Reshaping a small helical binder for the CFA/III pilin

The target is the CFA/III pilin of Escherichia coli, a building block of the hair-like pili that help the bacterium colonize the gut. The site is made almost entirely of loops, with a little helix at one edge.

Target sequence: GSHMDSRTVSELVTNTNTIRVAMKDAYQRDGKYPDYQAPLSLTADSIKTDSTGIAVAQLVQLGKLTPDEARNGISGDYIGIGGAITSSGSTINKGFAMELNGLSQEQCRSILGQVGDNWEYVAVGTSPSGSYDALSAGAVNMLAATDNTTILRSLAANGQVSLTAEKILKTCTATVNSITLASR

The starting design is a helical minibinder of 69 residues: DLEEYLEGFREFLEYLQNQLDNGKITEEEMEYYVRSYIERQVEFAAEDDPEFAERLRRELEEVYERFRR

Modelled complex:
Amino acid sequence: GSHMDSRTVSELVTNTNTIRVAMKDAYQRDGKYPDYQAPLSLTADSIKTDSTGIAVAQLVQLGKLTPDEARNGISGDYIGIGGAITSSGSTINKGFAMELNGLSQEQCRSILGQVGDNWEYVAVGTSPSGSYDALSAGAVNMLAATDNTTILRSLAANGQVSLTAEKILKTCTATVNSITLASR
Amino acid sequence: DLEEYLEGFREFLEYLQNQLDNGKITEEEMEYYVRSYIERQVEFAAEDDPEFAERLRRELEEVYERFRR
Repeated sequence: GSHMDSRTVSELVTNTNTIRVAMKDAYQRDGKYPDYQAPLSLTADSIKTDSTGIAVAQLVQLGKLTPDEARNGISGDYIGIGGAITSSGSTINKGFAMELNGLSQEQCRSILGQVGDNWEYVAVGTSPSGSYDALSAGAVNMLAATDNTTILRSLAANGQVSLTAEKILKTCTATVNSITLASR
Repeated sequence: DLEEYLEGFREFLEYLQNQLDNGKITEEEMEYYVRSYIERQVEFAAEDDPEFAERLRRELEEVYERFRR
């Protein structure tokens, strides 16, 4: 029902913050975040032993994230994480991005309302369960110009705008939506 | 509810088939990703309803079998 959907959205939002802290704790001192590796091989068992470079699996094995926190509780997939570029001309992942796939219109808009201003980069796409279209395209460019429907916040000039209700209602318009959140 | 899972799975299979056709994954990788997807969706469903989860497993396996033909 709607109460369970609301709780599921709130739990996912909480988990994004847990992941952000875990990512910074695990990788920031390395001077770069890991490149995207698709979490297509993960199950509750394999996440504990996977060695293919999947970021959430590394966080679980380091004790910084539980398997449940690593999972998108809406789609049933594990949360995809990849690198993000924070300065022009750089190829070094000084930021990271996560992609939340498989969202209904209502879920997508609710998540934007709860997390949007807390992340330096916010974008909306249409990745269904099993897919990570934003991360599969390569390191997320956090310097991309904002617009009203797709890249809602970024590190571009004047890109740190608040996500108003009016702006949120103009996005997440597909049957299936996805959100990409990125941070330095 | 069942139909939402099946629709999502069909979309995933089409995505993987496109990756296979474009040489981005191998047939062995496709099989592995499909089996992993089935397992994690069944695990996800089983948290709320183990009987539904076992029905879901049979239905997803059936969809994949038909897809492979």

All structures and outcomes here are model predictions, so experiments could tell a different story.

On the target, the main stretches involved are P39 to A44, R71 to Y78 and P128 to S131, along with the helical residue D68. The binder lays its second helix across these loops, with its first helix alongside. Each design below applies one or two swaps to the best design so far and is compared with it.

The first design pairs Y15H in helix 1 with Y37N in helix 2, and it is predicted to bind much more weakly. Binder Y15 only grazes target S136, while Y37 brushes target D77, S129 and G130. After the swaps, no reliable placement on the target emerges. Such light contacts hardly explain the loss. The large rings may support the binder's own fold, but the effects of the two swaps cannot be separated.

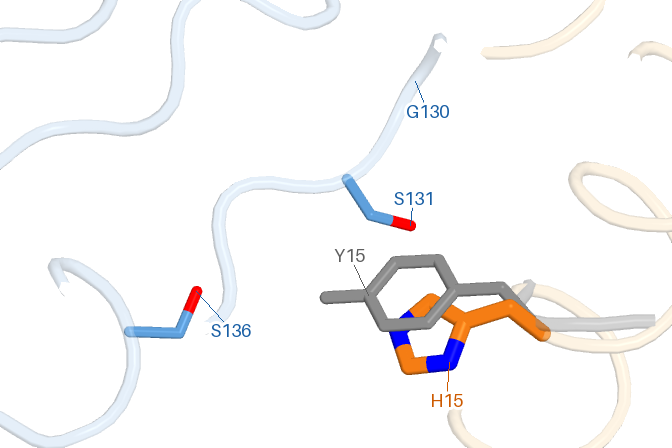
Y15H laid onto the earlier design's pose near target G130, S131 and S136, with the old side chain gray, the new one orange and the target's residues blue. Each close-up shows one of several predicted models, with close polar atoms joined by dashes; the description keeps to bonds found in a majority of the models.

E39Q, in helix 2, is predicted to be helpful. Glutamate and glutamine both rest against target T43, so the contact does not explain the gain. The swap keeps the shape and removes a negative charge, which may suit an acidic binder approaching a site with aspartates of its own. This becomes the best design so far.

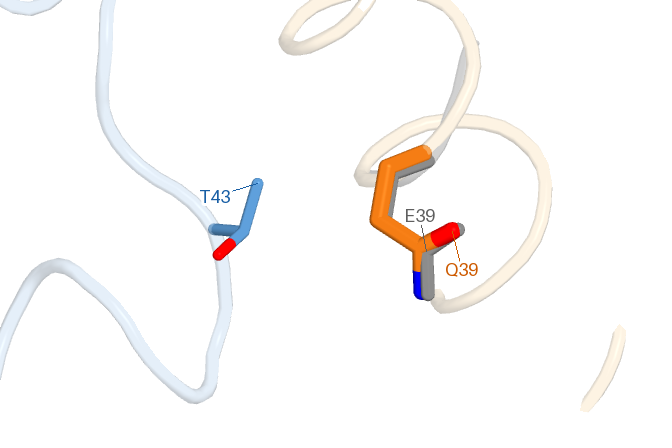
E39Q beside target T43.

Making Y37Q and R40L together is predicted to be very harmful. In the best design so far, binder Y37 hydrogen-bonds to target S129 and lies against G130. Binder R40 hydrogen-bonds to the backbone of target L40 and L42, forms a salt bridge with D77 and leans on Y78. The variant has no convincing bound position. Leucine cannot supply arginine's polar interactions, which makes it a plausible cause, though the Y37 swap may contribute.

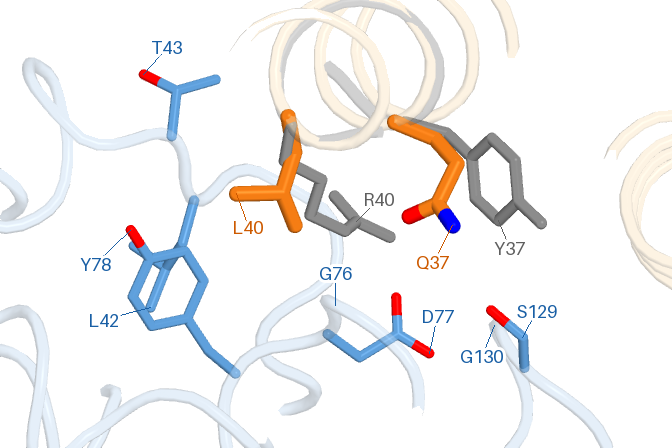
R40L and Y37Q laid onto the earlier design's pose, with target L42, T43, G76, D77, Y78, S129 and G130.

With E43S in helix 2, the design is predicted to bind far more weakly. Binder E43 sits against target A44 and hydrogen-bonds to its backbone, whereas the serine version has no dependable docking arrangement. Serine can hydrogen-bond too, but it is probably too short to bridge the same gap.

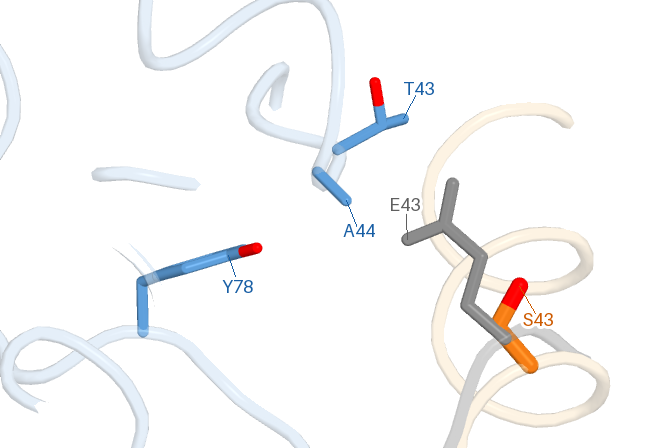
E43S with target T43, A44 and Y78.

R40K is predicted to be very harmful as well. Lysine keeps the binder's positive charge here, yet the complex becomes too uncertain to read contacts from. Arginine's flat guanidinium group can donate hydrogen bonds in several directions, serving the backbone of target L40 and L42 while pairing with D77. Lysine's compact amine probably cannot reproduce that geometry, so charge alone appears insufficient.

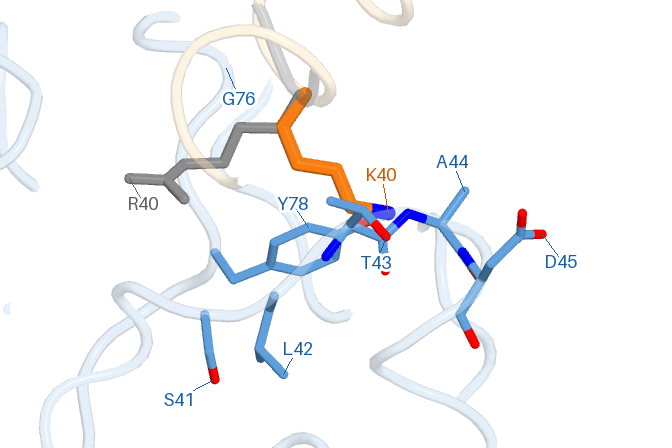
R40K laid onto the earlier design's pose, among target S41 to D45, G76 and Y78.

Next comes E43I, which is predicted to weaken binding greatly. Isoleucine offers a greasy surface, but its side chain cannot hydrogen-bond to the backbone of target A44, and no trustworthy complex results. Taken with serine, this suggests that binder position 43 needs both reach and a polar tip.

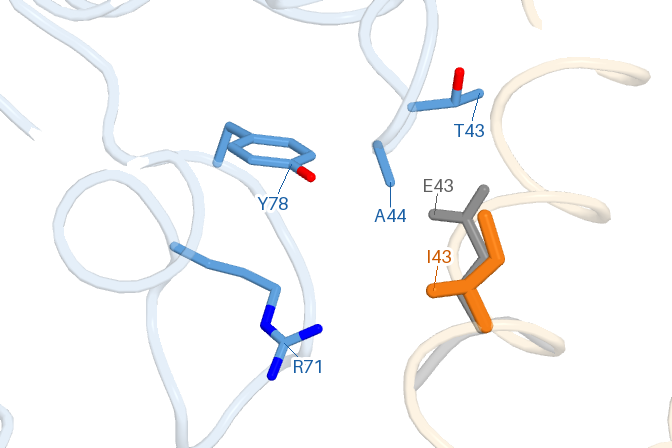
E43I laid onto the earlier design's pose, near target T43, A44, R71 and Y78.

The design with E11V in helix 1 and V34A in helix 2 is predicted to bind more tightly. Binder E11 lies against target P128, which the shorter valine only skims, and position 34 has no lasting target contact with either side chain. The contacts leave the gain unexplained. Shedding another negative charge could help, as could alanine's preference for helices, but neither swap is tried alone. Both are carried forward.

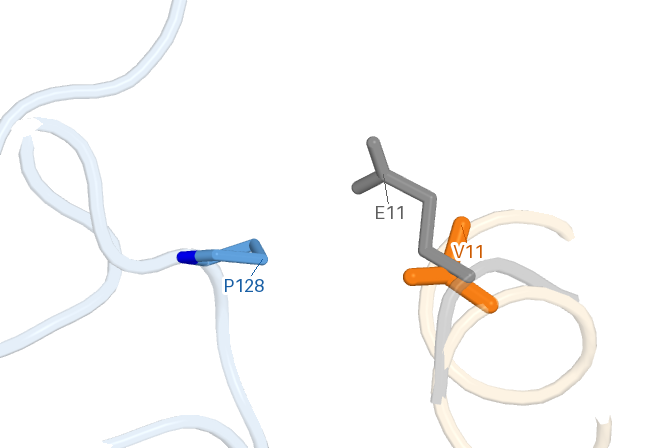
E11V beside target P128.

Q19L, in helix 1 of the binder, is predicted to be helpful. Neither the glutamine nor the leucine holds a steady contact with the target, so any benefit is presumably indirect. Leucine favors helices and might improve packing within the binder, steadying the face it presents. The swap joins E39Q, E11V and V34A in the best design so far.

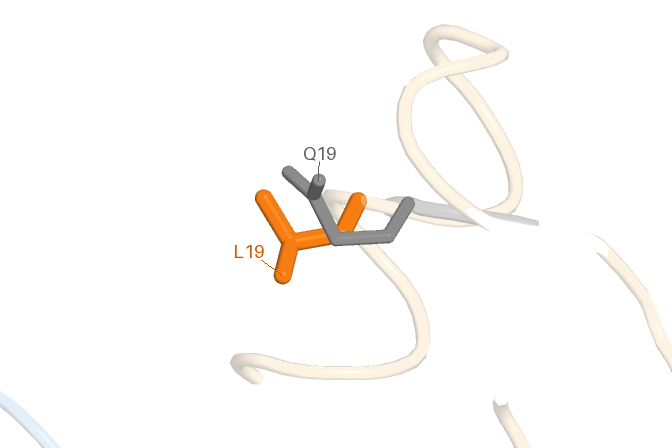
Q19L, with no target residue close enough to be drawn.

Combining F12A in helix 1 with E47K in helix 2 is predicted to be harmful. Binder F12 nestles against target L40 and G130, while alanine merely brushes S129. Binder E47 forms a salt bridge with target R71 but sits near the like-charged D68, and lysine trades that arrangement for a salt bridge with D68. Elsewhere, binder Y37 gains a hydrogen bond to target S129, and binder R40 adds packing on L42 and a backbone hydrogen bond to R71. Losing the ring may outweigh these additions, although the pair does not isolate either swap.

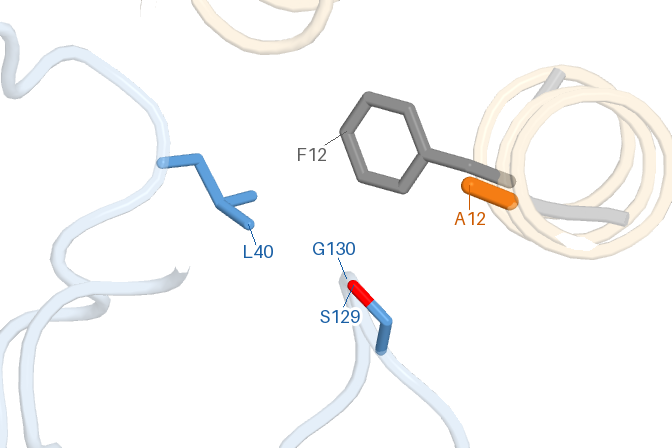
F12A with target L40, S129 and G130.

E28A and E62K, made together in helices 2 and 3, are predicted to be harmless. Neither binder position keeps a contact with the target before or after. The pair makes the binder distinctly less negative without a clear gain, which argues against overall charge as a simple explanation for the earlier improvements. The best design so far is unchanged.

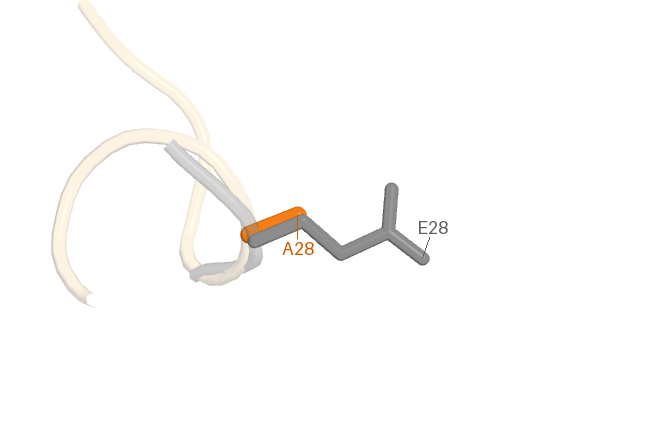
E28A, with no target residue near enough to be shown.

A design carrying Y33W and S36G, both in helix 2, is predicted to bind much more weakly. Binder Y33 covers target L40 and S41, and binder S36 sits against S41 and hydrogen-bonds to its backbone. With both replaced, the binder finds no well-defined seat. Tryptophan may crowd the loop, while glycine removes a hydroxyl and tends to loosen helices. Either or both could be responsible.

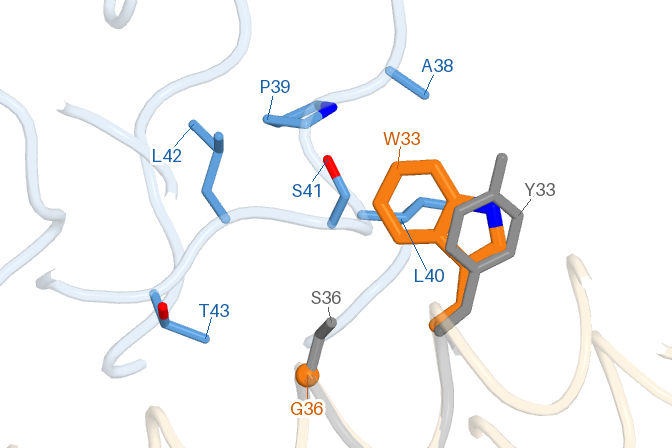
Y33W and S36G laid onto the earlier design's pose, along target A38 to T43.

F12P is predicted to be very harmful. The binder's ring no longer presses on target L40 and G130, and proline only grazes S129 and G130. Farther along the interface, binder R40 gains contact with target L42, but binder F44 loses its contact with I74. Proline lacks the backbone NH that a helix needs, so distortion of helix 1 may compound the lost packing.

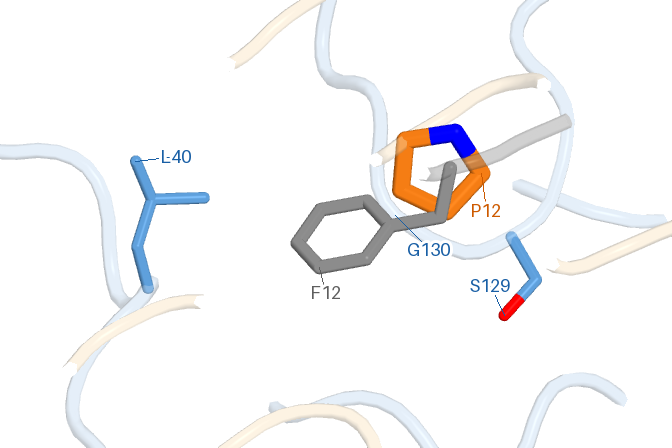
F12P near target L40, S129 and G130.

For Y33R alone, the prediction is far weaker binding. The binder's tyrosine lies over target L40 and S41, whereas the arginine version cannot be placed with any certainty. A flexible, charged side chain is probably a poor substitute for a flat ring against leucine. Since the design containing tryptophan here also fares badly, the particular fit of tyrosine may matter.

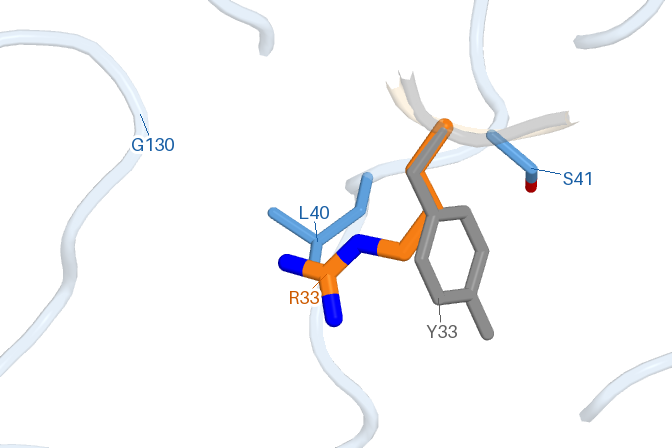
Y33R laid onto the earlier design's pose, with target L40, S41 and G130.

F12A returns, now with D48K in helix 2, and the pair is predicted to be very harmful. Alanine again gives up the packing on target L40 and only skims S129 and G130, although binder Y37 gains a hydrogen bond to S129. Binder position 48 has no steady target contact as aspartate or lysine. Every design that replaces F12 loses ground, which points toward the ring, but the contacts do not settle why this pairing fares worse than the one with E47K.

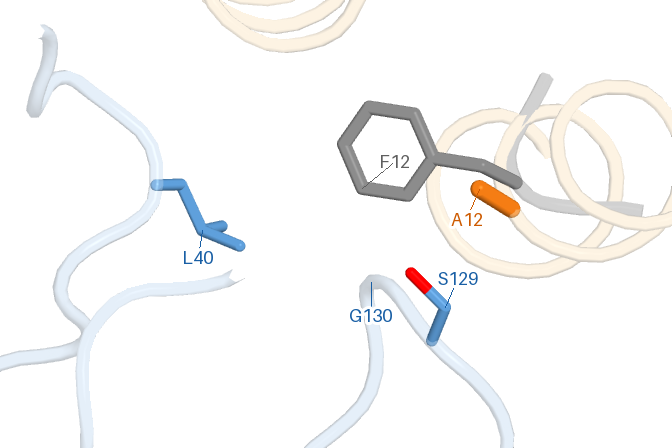
F12A alongside target L40, S129 and G130.

On its own, E62K is predicted to be harmless. This position in the binder's third helix makes no persistent target contact with either charge. The result agrees with its earlier pairing with E28A, and the swap is not carried forward.

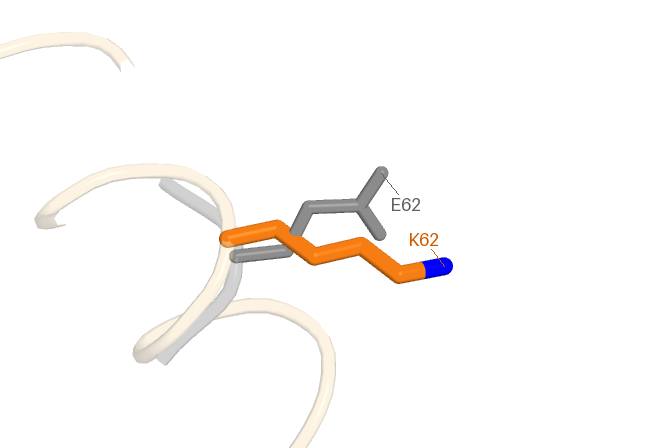
E62K, with no target residue within drawing distance.

The Y5K design is predicted to bind about as tightly as the best design so far. Near the start of the binder's first helix, neither tyrosine nor lysine engages the target steadily. This ring seems dispensable, but replacing it brings no clear benefit, so Y5 stays.

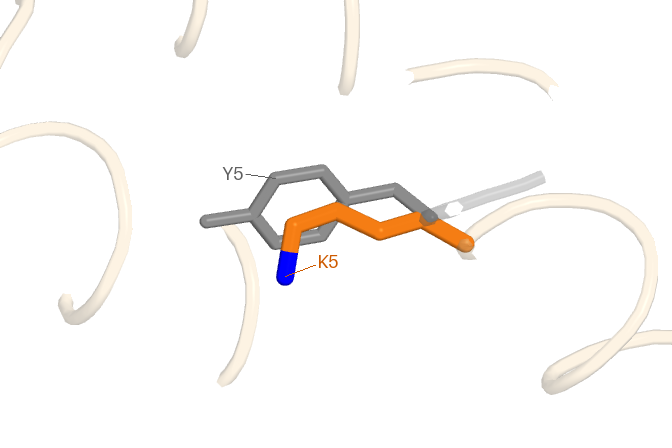
Y5K, with no target residue close enough to appear.

Y37F is also predicted to be harmless. Phenylalanine brushes target D77, S129 and G130 just as the binder's tyrosine does. The hydroxyl, whose hydrogen bond to S129 comes and goes between designs, therefore looks optional. The ring may matter more, though asparagine and glutamine are tried here only alongside other swaps. Y37 is retained.

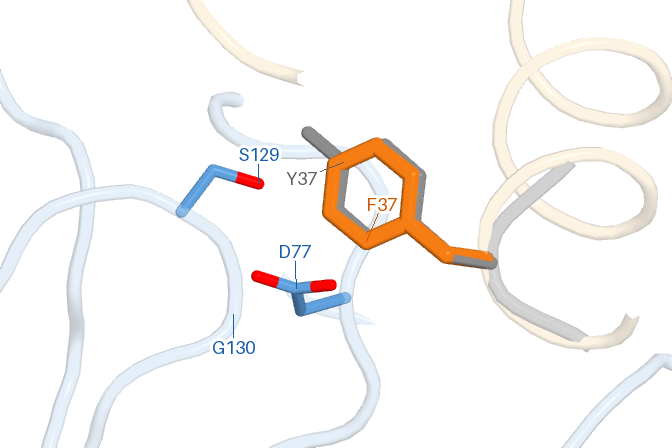
Y37F beside target D77, S129 and G130.

With F44H in helix 2, predicted binding is about the same. Binder F44 spreads across target G73, I74, S75 and G76. Histidine keeps the contact with G76 and hydrogen-bonds to the backbone of G73. Glycines leave a loop's backbone accessible, so a polar ring can plausibly make up for reduced packing with a hydrogen bond. The swap is not kept.

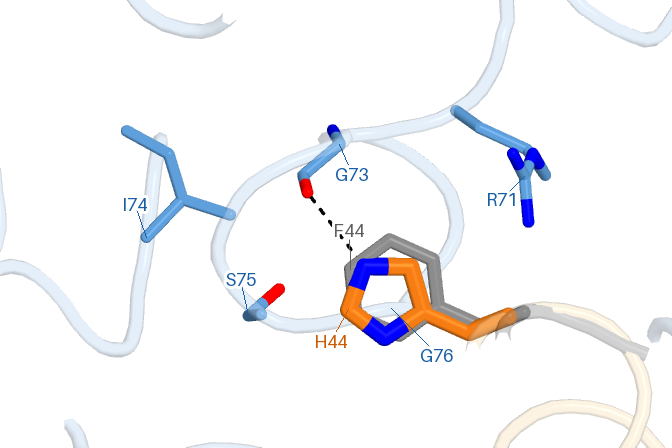
F44H with target R71 and G73 to G76.

The best design overall carries E11V, Q19L, V34A and E39Q. It is predicted to bind much more tightly than the start, with a confidently modelled interface that is largely the original one.

Final sequence: DLEEYLEGFRVFLEYLQNLLDNGKITEEEMEYYARSYIQRQVEFAAEDDPEFAERLRRELEEVYERFRR

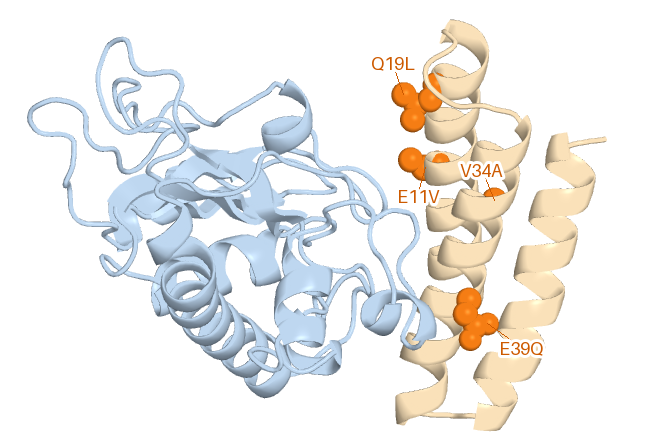
The final complex, with the target pale blue, the binder pale orange and the side chains that differ from the start as orange spheres.

For this target, the predictions favor a helix whose side chains hydrogen-bond to exposed loop backbone. Binder position 40 calls for arginine, which ties target L40, L42 and D77 together, and position 43 for a long polar side chain like glutamate that reaches A44. Binder S36 and Q41 bond to the backbone of target S41 and S75, and Y32 rests on S41, though none of the three is tested alone.

Around that polar center, the predictions favor rings: binder F12 and Y33 against target L40, tyrosine or phenylalanine at 37, and phenylalanine or histidine at 44, over the G73 to G76 loop. Neutral glutamine is preferred to glutamate at binder position 39, beside target T43, while the best charge at 47, near target D68 and R71, remains open.

The swaps to avoid are lysine at binder position 40, serine or isoleucine at 43, arginine at 33, and proline or probably alanine at 12. The predicted gains come from keeping that core intact while adjusting the edge of the interface and positions away from it.